The starting design was an 86-residue helical minibinder directed against a DUF3509 domain-containing protein from Pseudomonas.

Target sequence: MDKYISRFMTETGCQLELERGPTGICFKAISNDGQCLGQRHLSTSQLGNGALVQAVMLDFIAQVRRLLERDGRTIAKPASSLRDNSDPAPGS

Starting binder sequence: PSFREILRAIKRNIREIFPQPAASDLVKEVERRKGEFEGLSPEEILEKLGIIVMEVLRETMPEEEKQKQLDNAAELLQRVEKVVNQ

The binder faced the target with helices 3 and 4. On helix 3, Ile51 rested against target Leu58, and Met54 lay across target Ala55, Val56 and Asp59. Binder Arg58 formed a salt bridge with that aspartate, but also sat near the target's positively charged Arg40 and Arg66. From helix 4, Lys66 brought another positive charge close to target Arg40. All structures came from modelling, and all effects on binding were computed from them rather than measured.

Each mutant was built on, and compared with, the best design so far, called the reference.

## Mutant 1: M54H, E55F, R58E

With M54H, E55F and R58E together, predicted affinity was far lower, and the binder could not be placed reliably. Histidine put a polar ring where methionine had covered target Ala55 and Val56, while Glu58 would be expected to repel target Asp59. Either could have been responsible. Binder Glu55 had made no lasting contact.

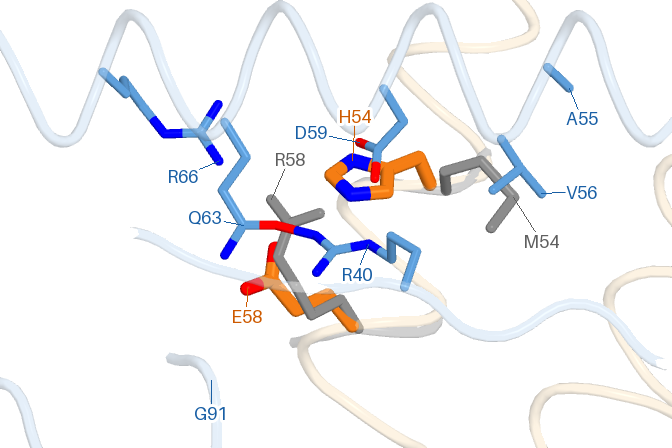
R58E and M54H, laid onto the earlier pose near target Arg40, Ala55, Val56 and Asp59, with old side chains gray, new ones orange and target residues blue. In every panel, a dashed line is a polar contact in that particular model; the discussion ignores those that don't recur across predictions.

## Mutant 2: A74I

The single replacement A74I decreased predicted affinity. Ala74 on helix 4 had only grazed target Asn49 and Leu52, and with isoleucine no dependable binding arrangement emerged. Isoleucine branches right beside the backbone, so its bulk may have been badly placed for this site.

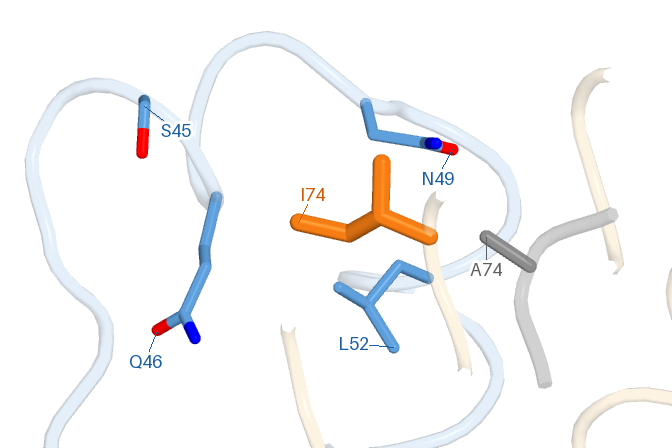
A74I beside target Ser45, Gln46, Asn49 and Leu52.

## Mutant 3: E59G

E59G was predicted to be tolerated. Neither glutamate nor glycine at this helix 3 position kept a contact with the target, consistent with the side chain contributing little to the interface.

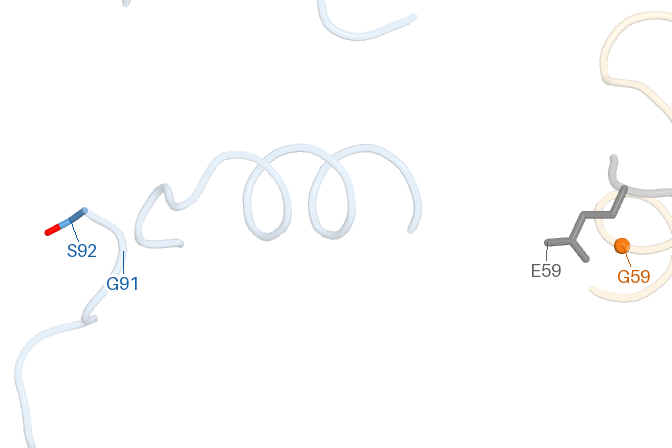
E59G with target Gly91 and Ser92.

## Mutant 4: E59D, D71K, L77R

Combining E59D, D71K and L77R was predicted to be severely damaging, and left the binder's placement uncertain. Binder Asp71 had lightly touched target Gln46, and Leu77 had brushed target Ala51. Reversing one charge and adding another along this face of helix 4 was a likelier cause than shortening the noncontacting Glu59.

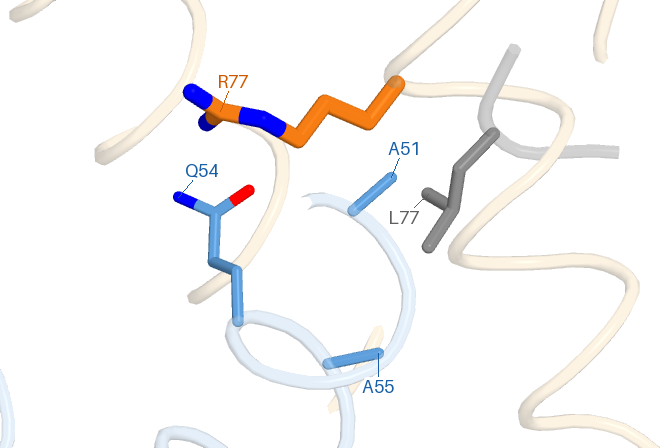
L77R near target Ala51, Gln54 and Ala55.

## Mutant 5: F3M, E47N

Predicted affinity increased with F3M and E47N. Position 3, on helix 1, had no steady contact before or after. Glu47 had skimmed target Gln54, and the shorter, neutral asparagine lightly touched target Ala51 as well. The binder shifted, and its Gln67 came to rest against target His41. Neither replacement could be credited alone, and both entered the reference.

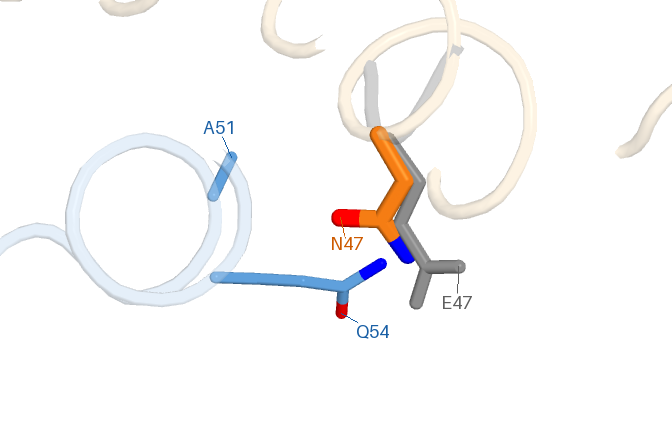
E47N near target Ala51 and Gln54, with the old binder laid onto the new pose.

## Mutant 6: R58H, Q67T

R58H with Q67T made predicted affinity much lower. Binder Arg58 had paired with target Asp59 and leaned on Gln63, while binder Gln67 had hydrogen-bonded to the backbone of target His41. Both new side chains were shorter, and histidine is mostly uncharged, so those interactions were plausibly lost. No trustworthy complex was obtained to confirm this.

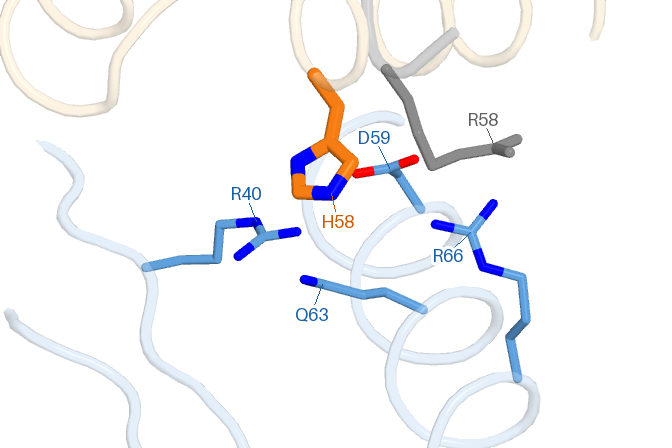
R58H among target Arg40, Asp59, Gln63 and Arg66.

## Mutant 7: A74L

A74L was predicted to be strongly advantageous. Where alanine had scarcely reached the target, leucine nestled against Ser45, Gln46, Asn49 and Leu52. Binder Leu77 also settled onto target Asn49, although Gln67 lost its packing against target His41.

Leucine has the same volume as isoleucine but branches one carbon farther out and suits a helix better. Shape therefore probably explained the contrast with A74I, though that replacement was made in an earlier reference. Leu74 was carried forward.

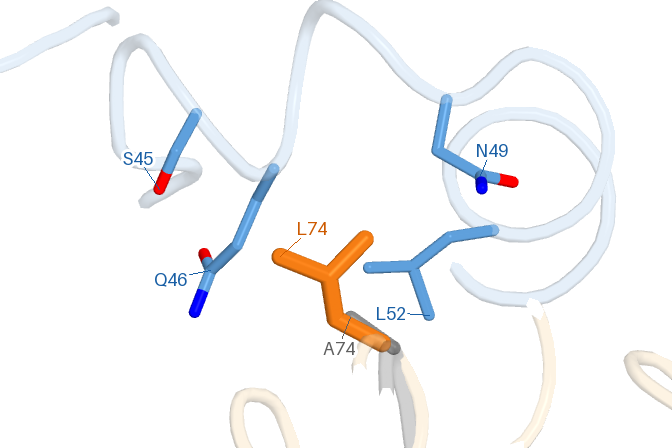
A74L with target Ser45, Gln46, Asn49 and Leu52.

## Mutant 8: G50I, I51Y, E63R

Predicted affinity decreased sharply with G50I, I51Y and E63R. Ile50 gained packing against target Ala51, Leu52 and Ala55, but Tyr51 lost the contact with target Leu58, and binder Leu77 no longer packed against target Asn49 and Ala51. Binder Glu63 had formed a salt bridge with target Arg40. Arginine put a like charge there instead, although it hydrogen-bonded to target Gln63. The new contacts apparently could not make up for the losses.

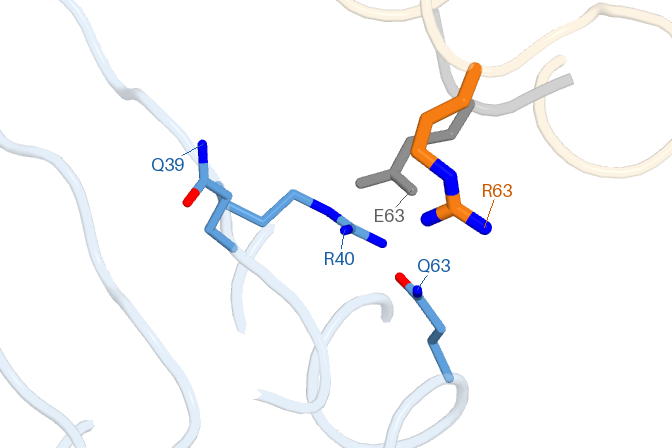
E63R near target Gln39, Arg40 and Gln63.

## Mutant 9: K66Y, Q78K

The pair K66Y and Q78K was predicted to be damaging. Tyr66 lay against target Arg40, removing both the lysine's repulsion from that residue and its salt bridge to target Asp59. Position 78 still only grazed target Asn49, while binder Ile51 and Arg58 gained packing on target Ala55 and Asp59, respectively. These mixed changes did not clearly explain the result.

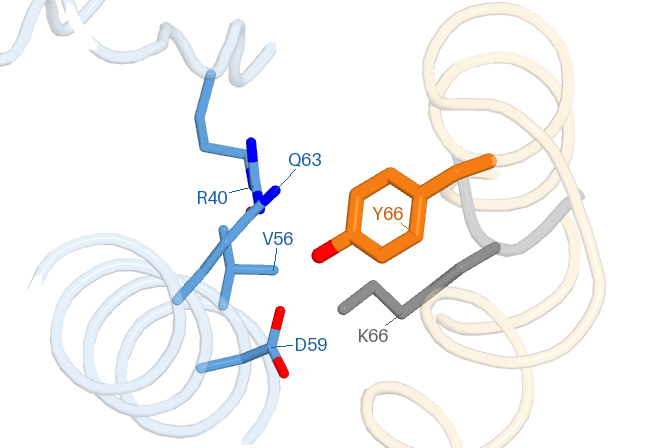
K66Y beside target Arg40, Val56, Asp59 and Gln63.

## Mutant 10: V53L, L74A, Q78K

For V53L, L74A and Q78K, predicted affinity was far lower. Ala74 touched target Asn49 and made a backbone hydrogen bond to it, but gave up target Ser45, Gln46 and Leu52. The binder moved, gaining a hydrogen bond from Asn47 to target Gln54 while its Glu63 and Lys66 lost their salt bridges. Neither Leu53 nor Lys78 held a contact, so removal of Leu74 was the likeliest main cause.

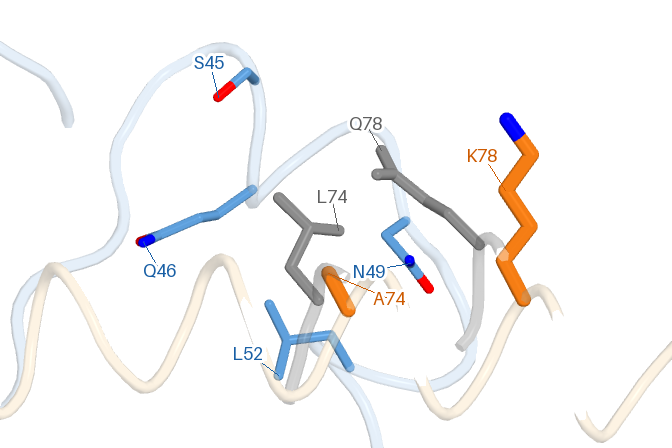
L74A and Q78K with target Ser45, Gln46, Asn49 and Leu52.

## Mutant 11: I51L

I51L left predicted affinity essentially unchanged. Leucine kept the contact with target Leu58 and added Ala55, while binder Met54 lost its packing against target Asp59. Either aliphatic side chain seemed to serve, and the reference kept Ile51.

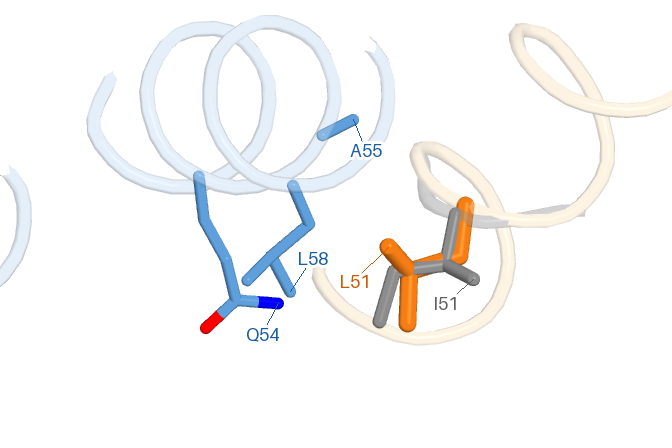
I51L beside target Gln54, Ala55 and Leu58.

## Mutant 12: N72K

The helix 4 replacement N72K was predicted to be tolerated. Neither residue engaged the target, which probably explained why the added positive charge mattered little.

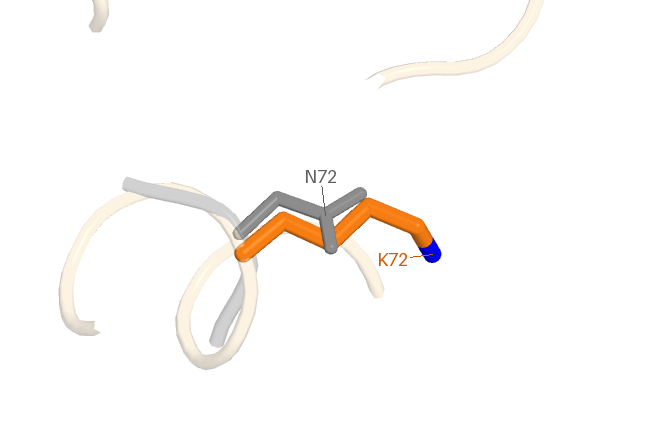
N72K, with no target residue near enough to be drawn.

## Mutant 13: N47D, G50A, K66I

Together, N47D, G50A and K66I gave higher predicted affinity. Gly50 had hardly reached target Ala55, whereas alanine packed against target Ala51 and may also have steadied helix 3. Asp47 only brushed target Ala51 and Gln54, loosening the asparagine's contact with the latter. Ile66 made no steady contact, so both the repulsion from target Arg40 and the salt bridge to target Asp59 disappeared.

Elsewhere, binder Arg58 approached target Arg40, Gln67 lost its hydrogen bond to target His41, and Leu77 lost its packing on target Ala51. The gain could not be assigned to one replacement, and all three entered the reference.

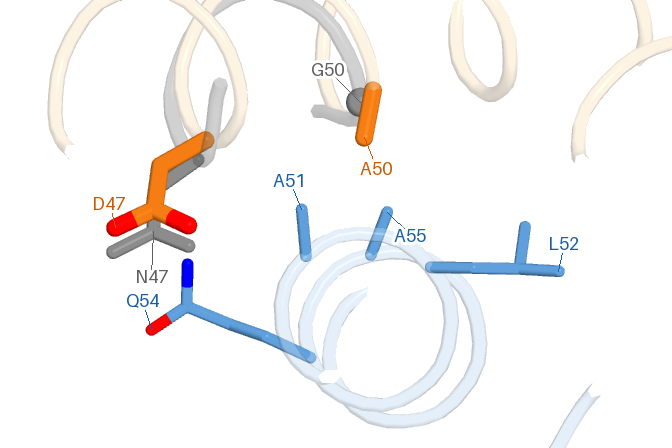
G50A and N47D near target Ala51, Leu52, Gln54 and Ala55.

## Mutant 14: D47E

Predicted affinity held steady with D47E. The longer glutamate reached far enough to pack against target Ala51, and binder Leu70 gained contact with target Gln46. This extra packing brought no evident benefit, so Asp47 stayed.

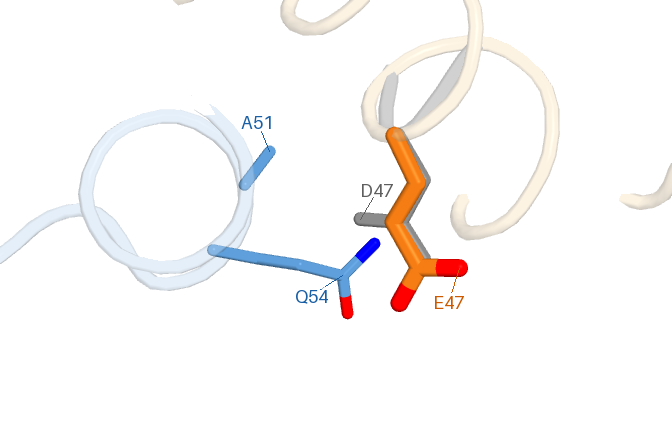
D47E beside target Ala51 and Gln54.

## Mutant 15: L70F

L70F was predicted to be tolerated. Phenylalanine preserved the leucine's contact with target Val56 and extended to target Leu42. This hydrophobic patch seemed to have room for a ring without rewarding it, and the reference retained Leu70.

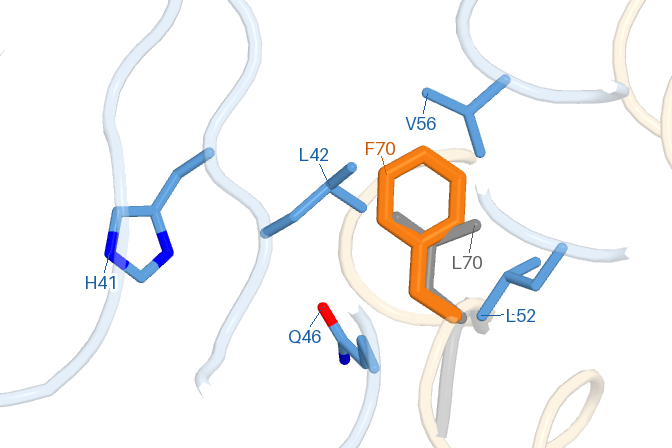
L70F among target His41, Leu42, Gln46, Leu52 and Val56.

## Mutant 16: A50Y, I51Y

Introducing A50Y and I51Y greatly decreased predicted affinity, and no well-defined complex emerged. Binder Ala50 had fitted against target Ala51, and Ile51 against target Ala55 and Leu58. Adjacent tyrosines were probably too bulky for helices lying so close together.

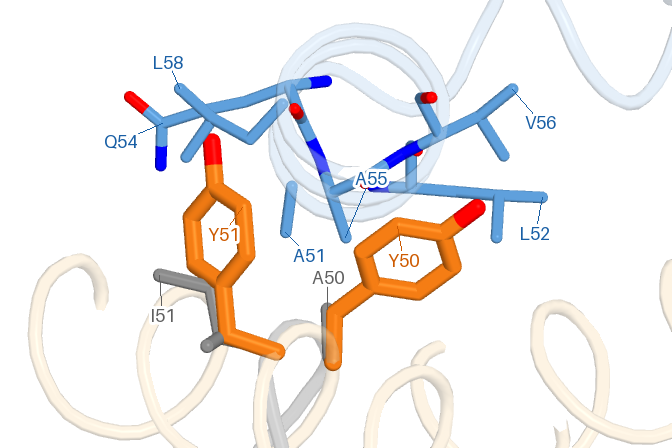
A50Y and I51Y, laid onto the earlier pose near target Ala51, Leu52, Ala55 and Leu58.

## Mutant 17: Q78M

With Q78M, predicted affinity was about the same. Methionine, like glutamine, only skimmed target Asn49, suggesting that this position lay too near the rim for a more hydrophobic side chain to help.

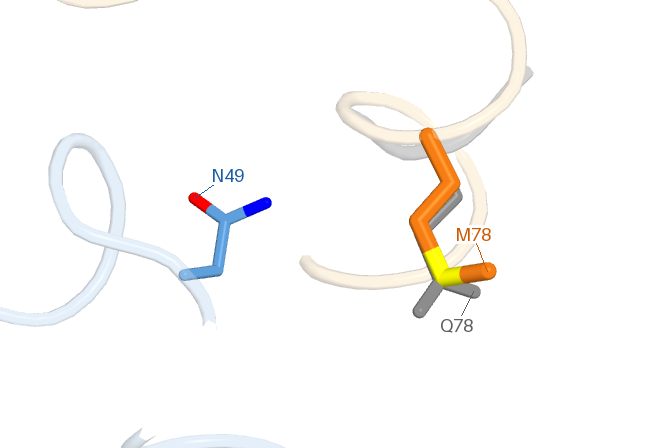
Q78M beside target Asn49.

## Mutant 18: D47E, E75D

D47E combined with E75D made no appreciable difference to predicted affinity. Glu47 again turned a light touch on target Ala51 into packing, and neither acidic residue at binder position 75 engaged the target. The reference was kept.

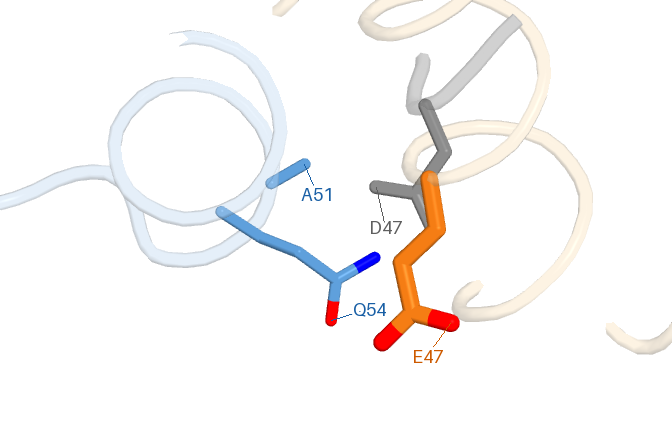
D47E with target Ala51 and Gln54.

## The resulting design

The best design overall was mutant 13, whose predicted affinity was far higher than that of the start and whose interface was modelled with confidence. It differed from the start by F3M, E47D (by way of asparagine), G50A, K66I and A74L.

Final binder sequence: PSMREILRAIKRNIREIFPQPAASDLVKEVERRKGEFEGLSPEEILDKLAIIVMEVLRETMPEEEIQKQLDNALELLQRVEKVVNQ

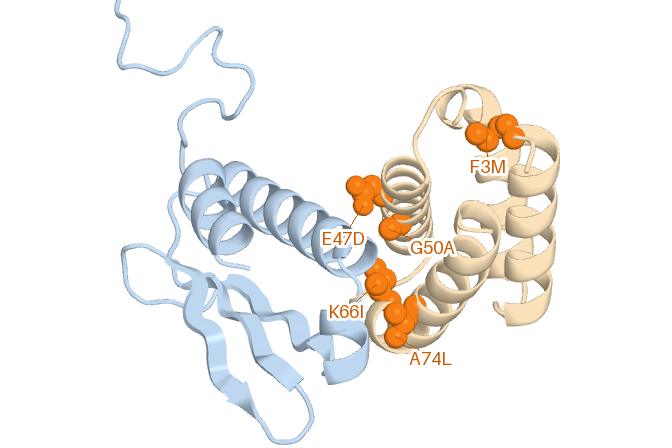
The whole final complex, with the target pale blue, the binder pale orange and side chains that differ from the start as orange spheres.

The predictions favored a mostly aliphatic binding face on helices 3 and 4, bordered by polar partners. The clearest preference was for leucine at position 74, against target Ser45, Gln46, Asn49 and Leu52. Beside it, Leu77 met target Asn49 and Leu52, and leucine or phenylalanine at 70 covered target Val56. On helix 3, the favored arrangement had a small residue at 50, isoleucine or leucine at 51 and methionine at 54, lying along the target helix from Ala51 to Asp59. Around this core, binder Arg58 paired with target Asp59, binder Glu63 paired with target Arg40, and binder Asp71 hydrogen-bonded to target Gln46. Binder positions 47, 59, 72 and 75 accepted the replacements tried.

The predictions disfavored alanine or isoleucine at 74. On the less direct evidence of combined replacements, they also argued against bulky residues at 50 together with tyrosine at 51, histidine at 54, loss of the arginine at 58, and positive charge at 63, 71 or 77.